Review of an antibody Fv against a Geminicoccus spore coat U domain protein

The target is a spore coat U domain-containing protein from Geminicoccus, and the sequence used may be one domain of it.

Target sequence: MNWPWPIMLGVAVLLAGGGPARAGCGVQIAALSFGVIDTARTNQATGKVTIRCDEPQTVQVGLSAGGGGVERRLAGPGRDVIPYFVFAAPGGMLPWGDGAVIGPPVAATLDGSAAVDLPAYGVIPPVPGTQPGTYADSLLVTIIF

Starting Fv: VH: EVQLVESGGGLVQPGGSLRLSCAASGFTFTDYNIHWVRQAPGKGLEWVGLIILYDGETIYDPKFQDRATISADNSKNTAYLQMNSLRAEDTAVYYCARGKFGRVLYWGQGTLVTVSS VL: DIQMTQSPSSLSASVGDRVTITCRASRDISIFLNWYQQKPGKAPKVLIYYAKSLEEGVPSRFSGSGSGTDYTLTISSLQPEDFATYYCLQLGSPPPTFGQGTKVEIK

Co-folded model of the target and the binder:
């Protein structure tokens, strides 16, 4: 049967704020969750990194490459993988990274009291033939002073 | 239905200026970026620049940086390309195209600019 | 700026042939590569984005592959309507740059 029934995939990217807090800065994370995706189409989701610092400063905020190294991949059952991207702006050109293998970090300017929200825009390209299941990855958020 | 319609082409004298429009419909305008691409007769595609409609940031190919300006009027769902100091080699069909997240998938029909020597 | 070297510049092939077009970037573009088909007098039409993702409505005889600096568009069984010029566009490093194009002629 070649019916275009969407395959139910539970997909999540965890944005871990596991890096050490420094110089009176804290991080809060809203995970990037795609929910159930349509494997025949591009899927999008939004997450958020919130930063507060006690003193005025400009920092760089990096996202790690995750478990896939040179390409971000969601790990699923039986070693199945799904590629994905994370961008820092709605019309962004480059993936959000840490300046190593994946795109550049994102600057955040803090006034010493107010939080700064950095939205994360996730994209999963079409992945026809992907086995149903839960797919996930974890990204480390790094603040570079 | 996604549509991009370029206008403002025509005959221009060397040293003159032009202002092209890219009228967009069928999508949330500010969620995307607009690219300008040109093609001289019988030649390949050449990228000119873009505007990120979310915040108005522009990026140009360095060869056009000093004489091209890309702007937008979000209330009219329209992007613009202004070019000054036109030369014969600027004769081309000018396209606008919609992009997002490393994808440029929808193109207008193009508008011809002829720079007569 | 990233230089995109597209090859061949032109080719002739028969209906049913397998056609391969390559683009090589001067630096890693991390699969941010689109492929376009352009017929005379028409705007470019996207075939593939993210190096290998097929756009909706594009026939399955078109496929893309590659990573890093080397990318390939393949037409598995050339059809008469595939007579066109093909371009790659990299978006991995500003400014975006096109390959010079490949004209495919049917014998």
């Amino acid at each position: 049967m070649n019916w275009p029934w969407p395959i139910m995939l539970g997909v999540a990217v965890l944005l871990a704020g596991g890096g050490p807090a420094r110089a009176g800065c804290g991080v809060q994370i809203a995970a990037l969750s795609f929910g159930v995706i349509d494997t025949a189409r591009t899927n999008q989701a939004t997450g958020k990194v919130t930063i507060r610092c006690d003193e005025p400063q400009t920092v760089q905020v990096g996202l790690s490459a995750g478990g896939g190294g040179v390409e971000r991949r969601l790990a699923g059952p039986g070693r199945d993988v799904i590629p994905y991207f994370v961008f820092a702006a709605p019309g962004g050109m480059l993936p959000w990274g840490d300046g190593a293998v994946i795109g550049p970090p994102v600057a955040a300017t803090l006034d010493g009291s107010a939080a700064v929200d950095l939205p994360a825009y996730g994209v999963i390209p079409p992945v026809p033939g992907t086995q149903p299941g839960t797919y996930a990855d974890s990204l480390l958020v790094t603040i570079i002073f | 239905e996604v549509q991009l319609v370029e206008s403002g082409g025509g005959l221009v004298q060397p040293g003159g200026s032009l202002r092209l429009s890219c009228a967009a419909s069928g999508f949330t305008f500010t969620d995307y970026n607009i690219h300008w691409v040109r093609q001289a007769p019988g030649k390949g595609l050449e990228w000119v620049g873009l505007i990120i409609l979310y915040d108005g940031e522009t990026i140009y190919d360095p060869k056009f940086q000093d004489r091209a300006t890309i702007s937008a009027d979000n209330s009219k769902n329209t992007a613009y390309l202004q070019m000054n100091s036109l030369r014969a080699e600027d004769t081309a069909v000018y396209y606008c195209a919609r992009g997002k997240f490393g994808r440029v998938l929808y193109w207008g029909q193009g508008t011809l600019v002829t720079v007569s020597s | 700026d990233i230089q995109m070297t597209q090859s061949p510049s032109s080719l002739s092939a028969s209906v049913g042939d397998r056609v391969t077009i390559t683009c090589r970037a001067s630096r890693d573009i991390s699969i941010f590569l689109n492929w376009y088909q352009q017929k005379p007098g028409k705007a470019p039409k996207v075939l593939i984005y993210y190096a290998k993702s097929l756009e909706e409505g594009v026939p399955s005889r078109f496929s893309g592959s590659g990573s890093g600096t080397d990318y390939t568009l393949t037409i598995s069984s050339l059809q008469p309507e595939d007579f066109a010029t093909y371009y790659c566009l990299q978006l991995g490093s500003p400014p975006p740059t096109f390959g010079q194009g490949t004209k495919v002629e049917i014998k």

The site combines target strand residues, including F85, F87, Y121 and V123, with a loop from A89 to P95 and outlying loop residues such as T42, E71, P125 and P126. Numbering is sequential along each chain and follows no antibody scheme. All structures and binding outcomes here are computed predictions, and none has been measured. Each mutant is made from and compared with the reference, the best design so far, which begins as the starting Fv.

Light Y50W is predicted to improve binding greatly. The CDR-L2 tyrosine lies against target F85, V123 and P125, and tryptophan keeps these while reaching T42, probably because its larger ring covers more of this mostly nonpolar patch. In CDR-H3, heavy K100 gains target G91, and heavy F101 trades Y121 for G92. This mutant becomes the reference.

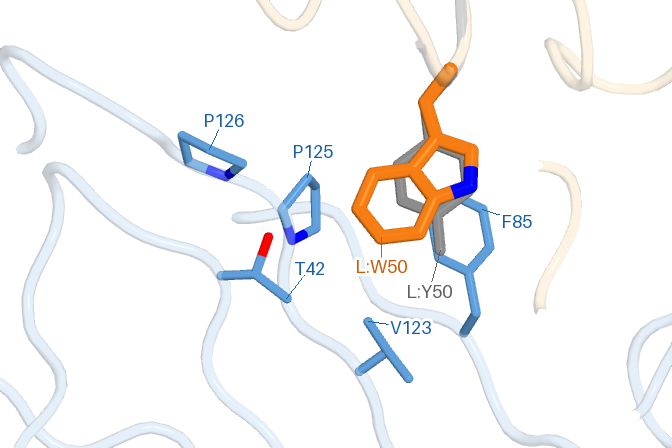
Light Y50W with target T42, F85, V123, P125 and P126, showing the old side chain in gray, the new one in orange and target residues in blue. The close-ups each come from a single predicted structure, whose polar contacts are dashed; the text counts only contacts that most of the models share.

After heavy Y32L + light F32D + light L91F, the modelled Fv holds the target far more loosely than the reference does. No reliable pose emerges. Heavy Y32 and light L91 make only glancing contact in the reference, whereas light F32, in CDR-L1, rests on target F85, F87 and P95. A carboxylate among those rings is a plausible cause, though it is not tested alone.

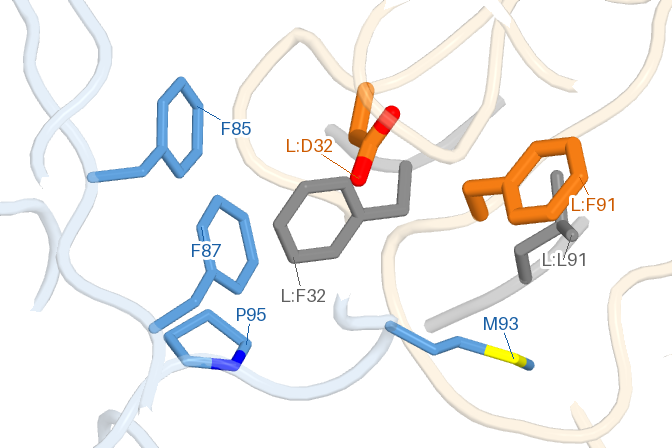
Light F32D and L91F with target F85, F87, M93 and P95.

Heavy Y32E + light Y49I + light G92A strongly hinders predicted binding. Heavy 32 loses its faint contact with target G91, and framework position light 49 its faint contacts with T42 and P126. Light 92 skims target L94 as before, and heavy F101 leaves target G92. These small changes do not explain so large a drop.

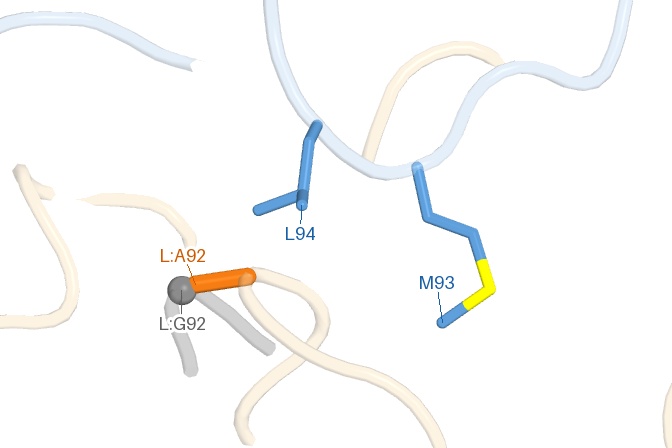
Light G92A with target M93 and L94.

In the model, heavy D31N + heavy I52T + light F32V seems to hurt binding badly. Heavy 31 stays marginal, heavy 52 no longer grazes target M93, and heavy F101 regains Y121. Valine at light 32 keeps target F85 and P95 but loses F87, suggesting that it is too short to replace the ring, although the other substitutions may contribute.

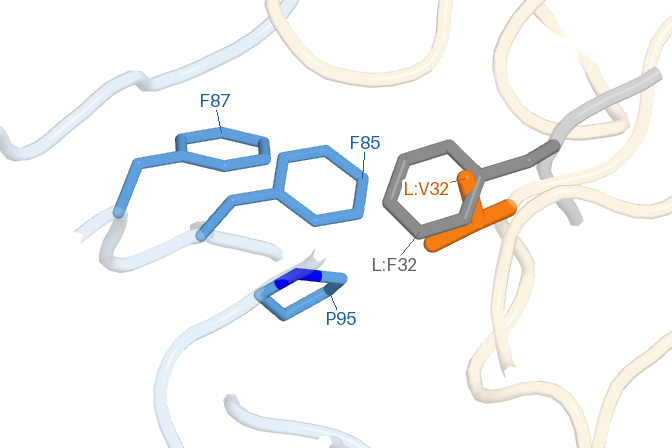
Light F32V with target F85, F87 and P95.

With heavy D31S + heavy I52F + light L91I in place, predicted binding is weaker than for the reference. Heavy F52 and light I91 turn faint contacts with target M93 into real packing, while heavy 31 remains peripheral. Heavy F101 regains target Y121 but loses G92, and heavy K100 loses G91. Extra packing on the methionine may not repay a looser fit against the glycines.

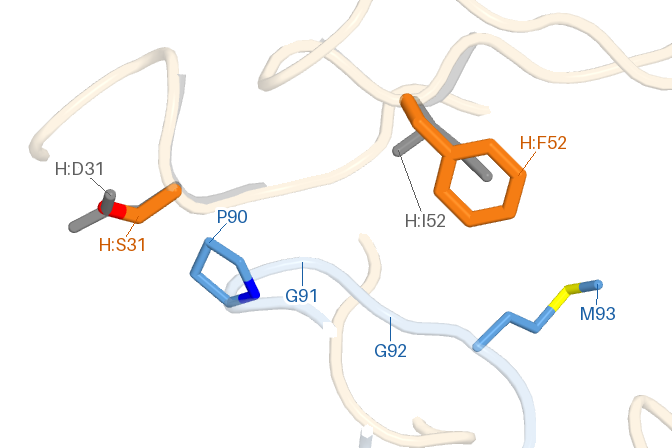
Heavy I52F and D31S with target P90, G91, G92 and M93.

Heavy Y32R + heavy K100L + heavy G102M impairs computed binding. Heavy 32 still only brushes target G91, and heavy 100 moves from G91 to P90. Methionine at heavy 102 packs against target F87, M93 and L94, where glycine made little contact. Heavy F101 gains target Q44 and Y121 but loses its backbone hydrogen bond with G92, and light F32 loses F87. The added bulk may be displacing better interactions.

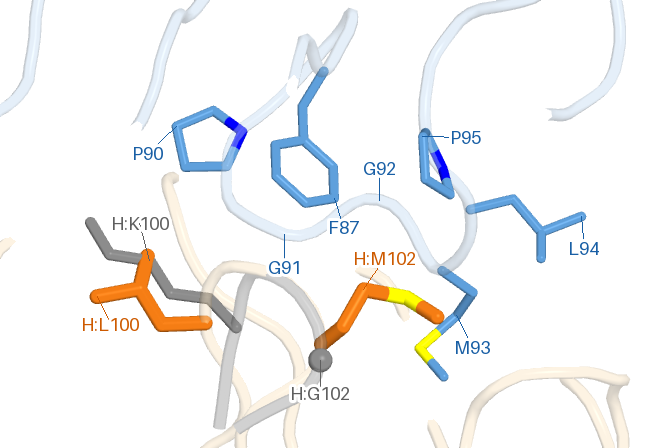
Heavy G102M and K100L with target F87 and the loop from P90 to P95.

After heavy Y54V, the Fv is expected to hold the target more loosely than the reference does. The CDR-H2 tyrosine lies on target P90, and valine makes no consistent contact. Aromatic rings pack well against proline, so losing that pairing is the likely cost.

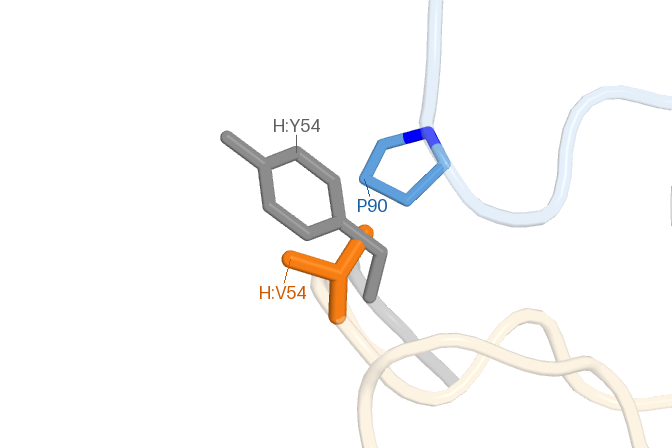
Heavy Y54V with target P90.

Heavy N33I + heavy G102N + light I31L hinders binding in the prediction. Heavy 33, in CDR-H1, exchanges a hydrogen bond to the target G91 backbone for packing on G91 and M93. Heavy N102 adds a bond to the M93 backbone, but heavy F101 loses its own with G92. Light 31 shifts from target F85 to E71, a poorer partner for a nonpolar side chain. The new contacts apparently fail to replace the old.

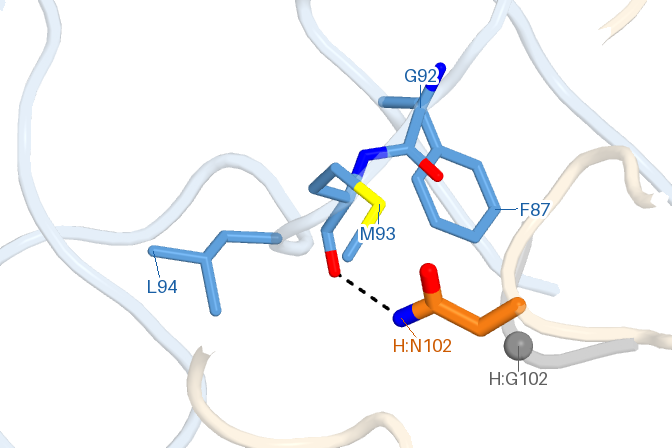
Heavy G102N with target F87, G92, M93 and L94.

Heavy D31Y + heavy G102Y + light S53G seems, by computation, to hurt binding severely. All three original residues touch the target only lightly: heavy D31 at P90 and G91, heavy G102 at G92 and M93, and light S53 at P125 and P126. The mutant has no dependable pose to interpret, though a tyrosine replacing glycine could crowd the loop.

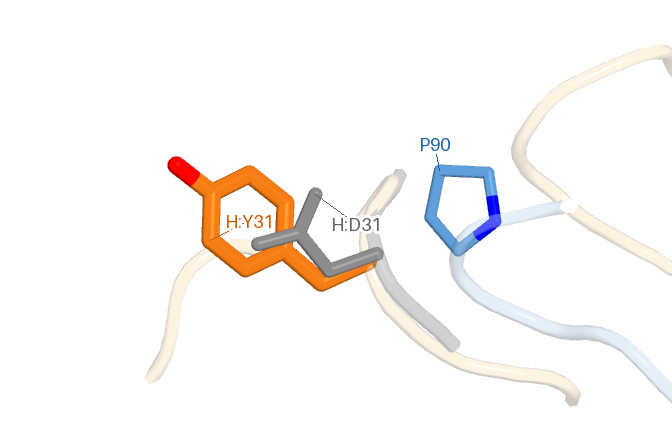
Heavy D31Y laid onto the reference pose, with target P90.

With heavy D31Y + heavy N33K + light W50I in place, modelled binding is far weaker. Again the pose is uncertain. Besides changing peripheral heavy 31, the set removes the asparagine that bonds to target G91 and the tryptophan covering T42, F85, V123 and P125. Either loss could matter.

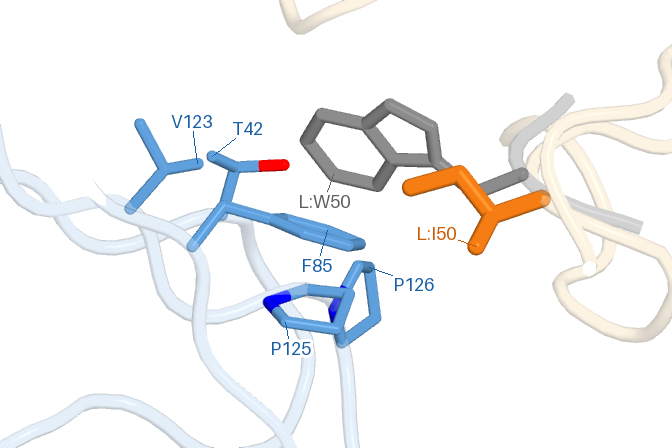
Light W50I laid onto the reference pose, with target T42, F85, V123, P125 and P126.

Heavy F101G is predicted to impair binding sharply. The phenylalanine packs against target F87, G92 and V123, and its backbone bonds with G92. Without that side chain no convincing pose remains, which points to the ring as an anchor, although glycine may also loosen CDR-H3.

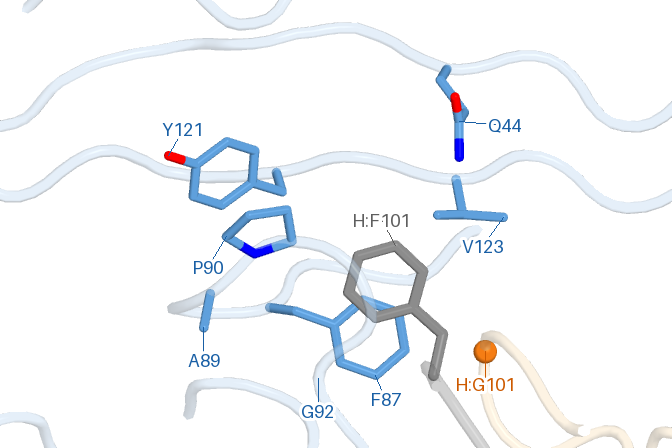
Heavy F101G with target Q44, F87, A89, P90, G92, Y121 and V123.

After heavy F101R + heavy G102L + light L91F, the predicted hold on the target is much looser. The model cannot place the Fv with confidence. Arginine brings charge to the position facing target F87 and V123, and the other substitutions add bulk beside M93. Both effects could be harmful, and this mutant cannot separate them.

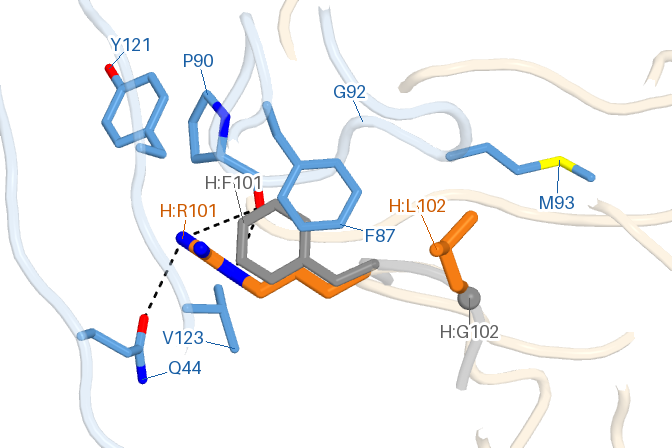
Heavy F101R and G102L with target Q44, F87, P90, G92, M93, Y121 and V123.

Heavy Y32A + heavy I52E + heavy F101Y helps predicted binding. Heavy 32 stays marginal. Where isoleucine only grazed the loop, heavy E52 packs on target G92 and hydrogen bonds to the M93 backbone. Heavy Y101 keeps target F87, V123 and the G92 backbone bond, adds P90, G91 and Y121, and bonds to the G91 backbone. Polar groups plausibly suit this exposed main chain, but no single substitution can take the credit. All three pass into the new reference.

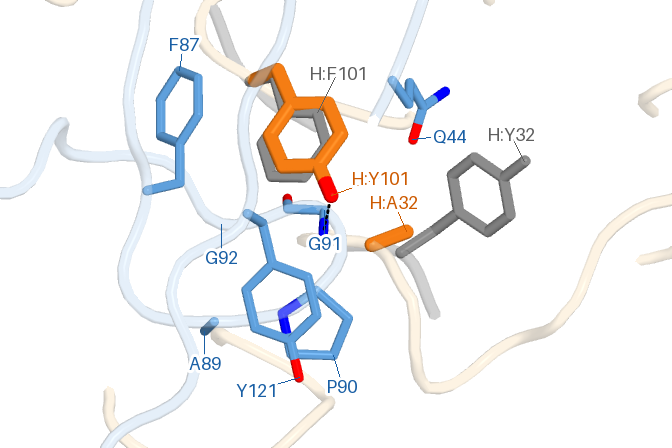
Heavy F101Y and Y32A with target Q44, F87, A89, P90, G91, G92 and Y121.

In the model, heavy Y101L seems to hurt binding greatly. Leucine retains target F87 and V123 and makes backbone bonds with G91 and G92, but loses the packing on P90, G91 and Y121. Heavy E52 shifts its bond from target M93 to G91. Nonpolar character alone appears insufficient at heavy 101 without the reach of a ring.

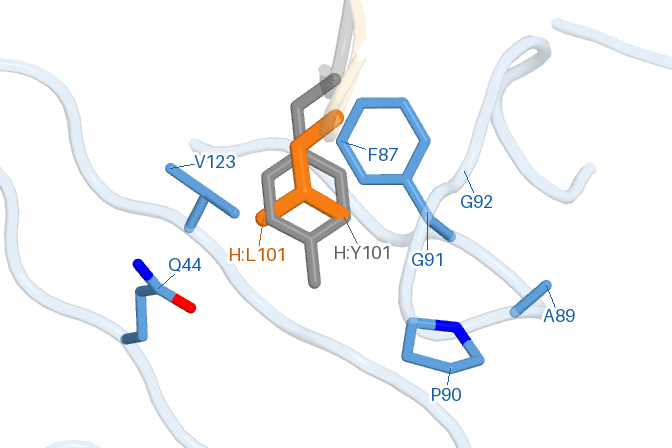
Heavy Y101L with target Q44, F87, A89, P90, G91, G92 and V123.

With heavy Y101F + light S30V + light Y49R in place, expected binding is far weaker than for the reference. Phenylalanine keeps the ring's packing partners and adds target Q44 and G92, though the hydroxyl is gone. Light 30 goes from brushing target V70 to packing on E71, and light 49 remains marginal near T42 and P126. Heavy D31 loses target P90. The contacts offer no clear reason for a loss this large.

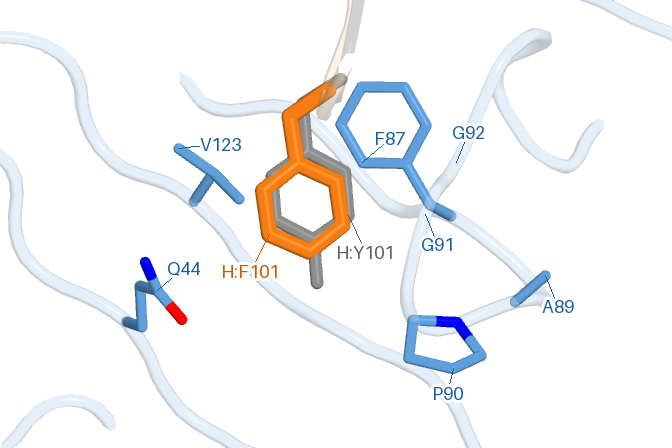
Heavy Y101F with target Q44, F87, A89, P90, G91, G92 and V123.

Heavy L50I + heavy Y101F + light S30N improves computed binding. Heavy 50 stays on target M93, and light N30 packs against E71, where serine only brushed V70. Heavy F101 keeps the tyrosine's packing partners, with a backbone bond to target G91 but no longer G92. Heavy E52 gains packing on target A89 and G91 and a bond to the G92 backbone, which may contribute. Since Y101F also appears in the preceding mutant, the other substitutions probably account for their difference. This mutant becomes the reference.

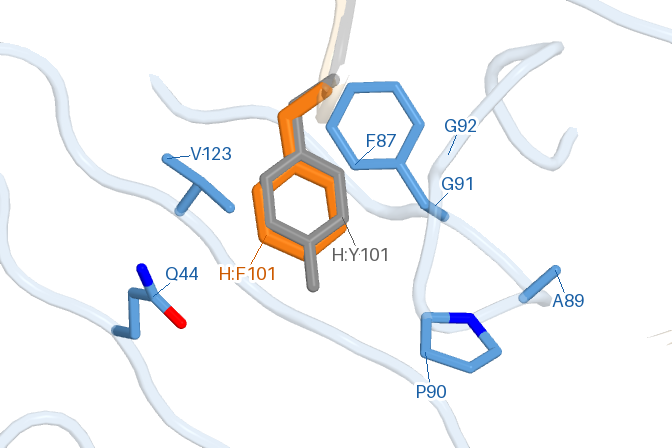
Heavy Y101F with target Q44, F87, A89, P90, G91, G92 and V123.

That reference is the best design overall, with a confidently modelled interface and far better predicted binding than the start. It carries heavy Y32A + L50I + I52E and light S30N + Y50W, with heavy 101 back at phenylalanine.

Final Fv: VH: EVQLVESGGGLVQPGGSLRLSCAASGFTFTDANIHWVRQAPGKGLEWVGIIELYDGETIYDPKFQDRATISADNSKNTAYLQMNSLRAEDTAVYYCARGKFGRVLYWGQGTLVTVSS VL: DIQMTQSPSSLSASVGDRVTITCRASRDINIFLNWYQQKPGKAPKVLIYWAKSLEEGVPSRFSGSGSGTDYTLTISSLQPEDFATYYCLQLGSPPPTFGQGTKVEIK

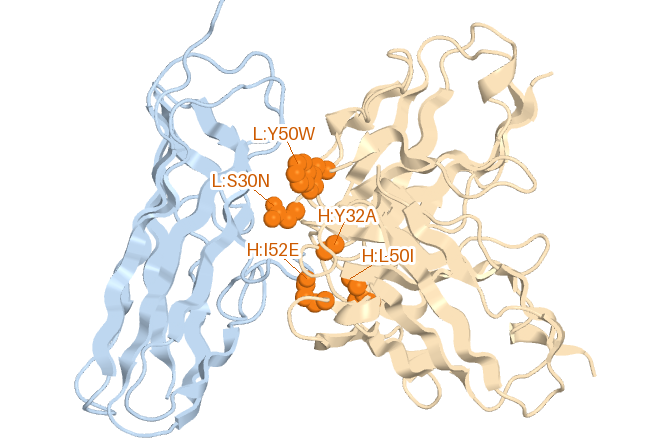
The final complex, with the target in pale blue, the Fv in pale orange and side chains that differ from the start as orange spheres.

The predictions favor aromatic rings over this target's nonpolar surfaces. Single substitutions support tryptophan at light 50 across target T42, F85, V123 and P125, phenylalanine or tyrosine at heavy 101 against F87, P90, Y121 and V123, and tyrosine at heavy 54 on P90. Combined mutants also suggest keeping light F32 on target F85, F87 and P95. Along the target G91 to M93 backbone, the favored designs use hydrogen-bonding side chains, heavy N33 and E52, with an aliphatic residue at heavy 50 against M93.

The predictions disfavor trading those rings for smaller or charged side chains. Every mutant that replaces heavy G102, light Y49 or light L91 also fares worse, though always alongside other substitutions. Extra packing does not reliably help, especially when it comes with the loss of hydrogen bonds to the target loop.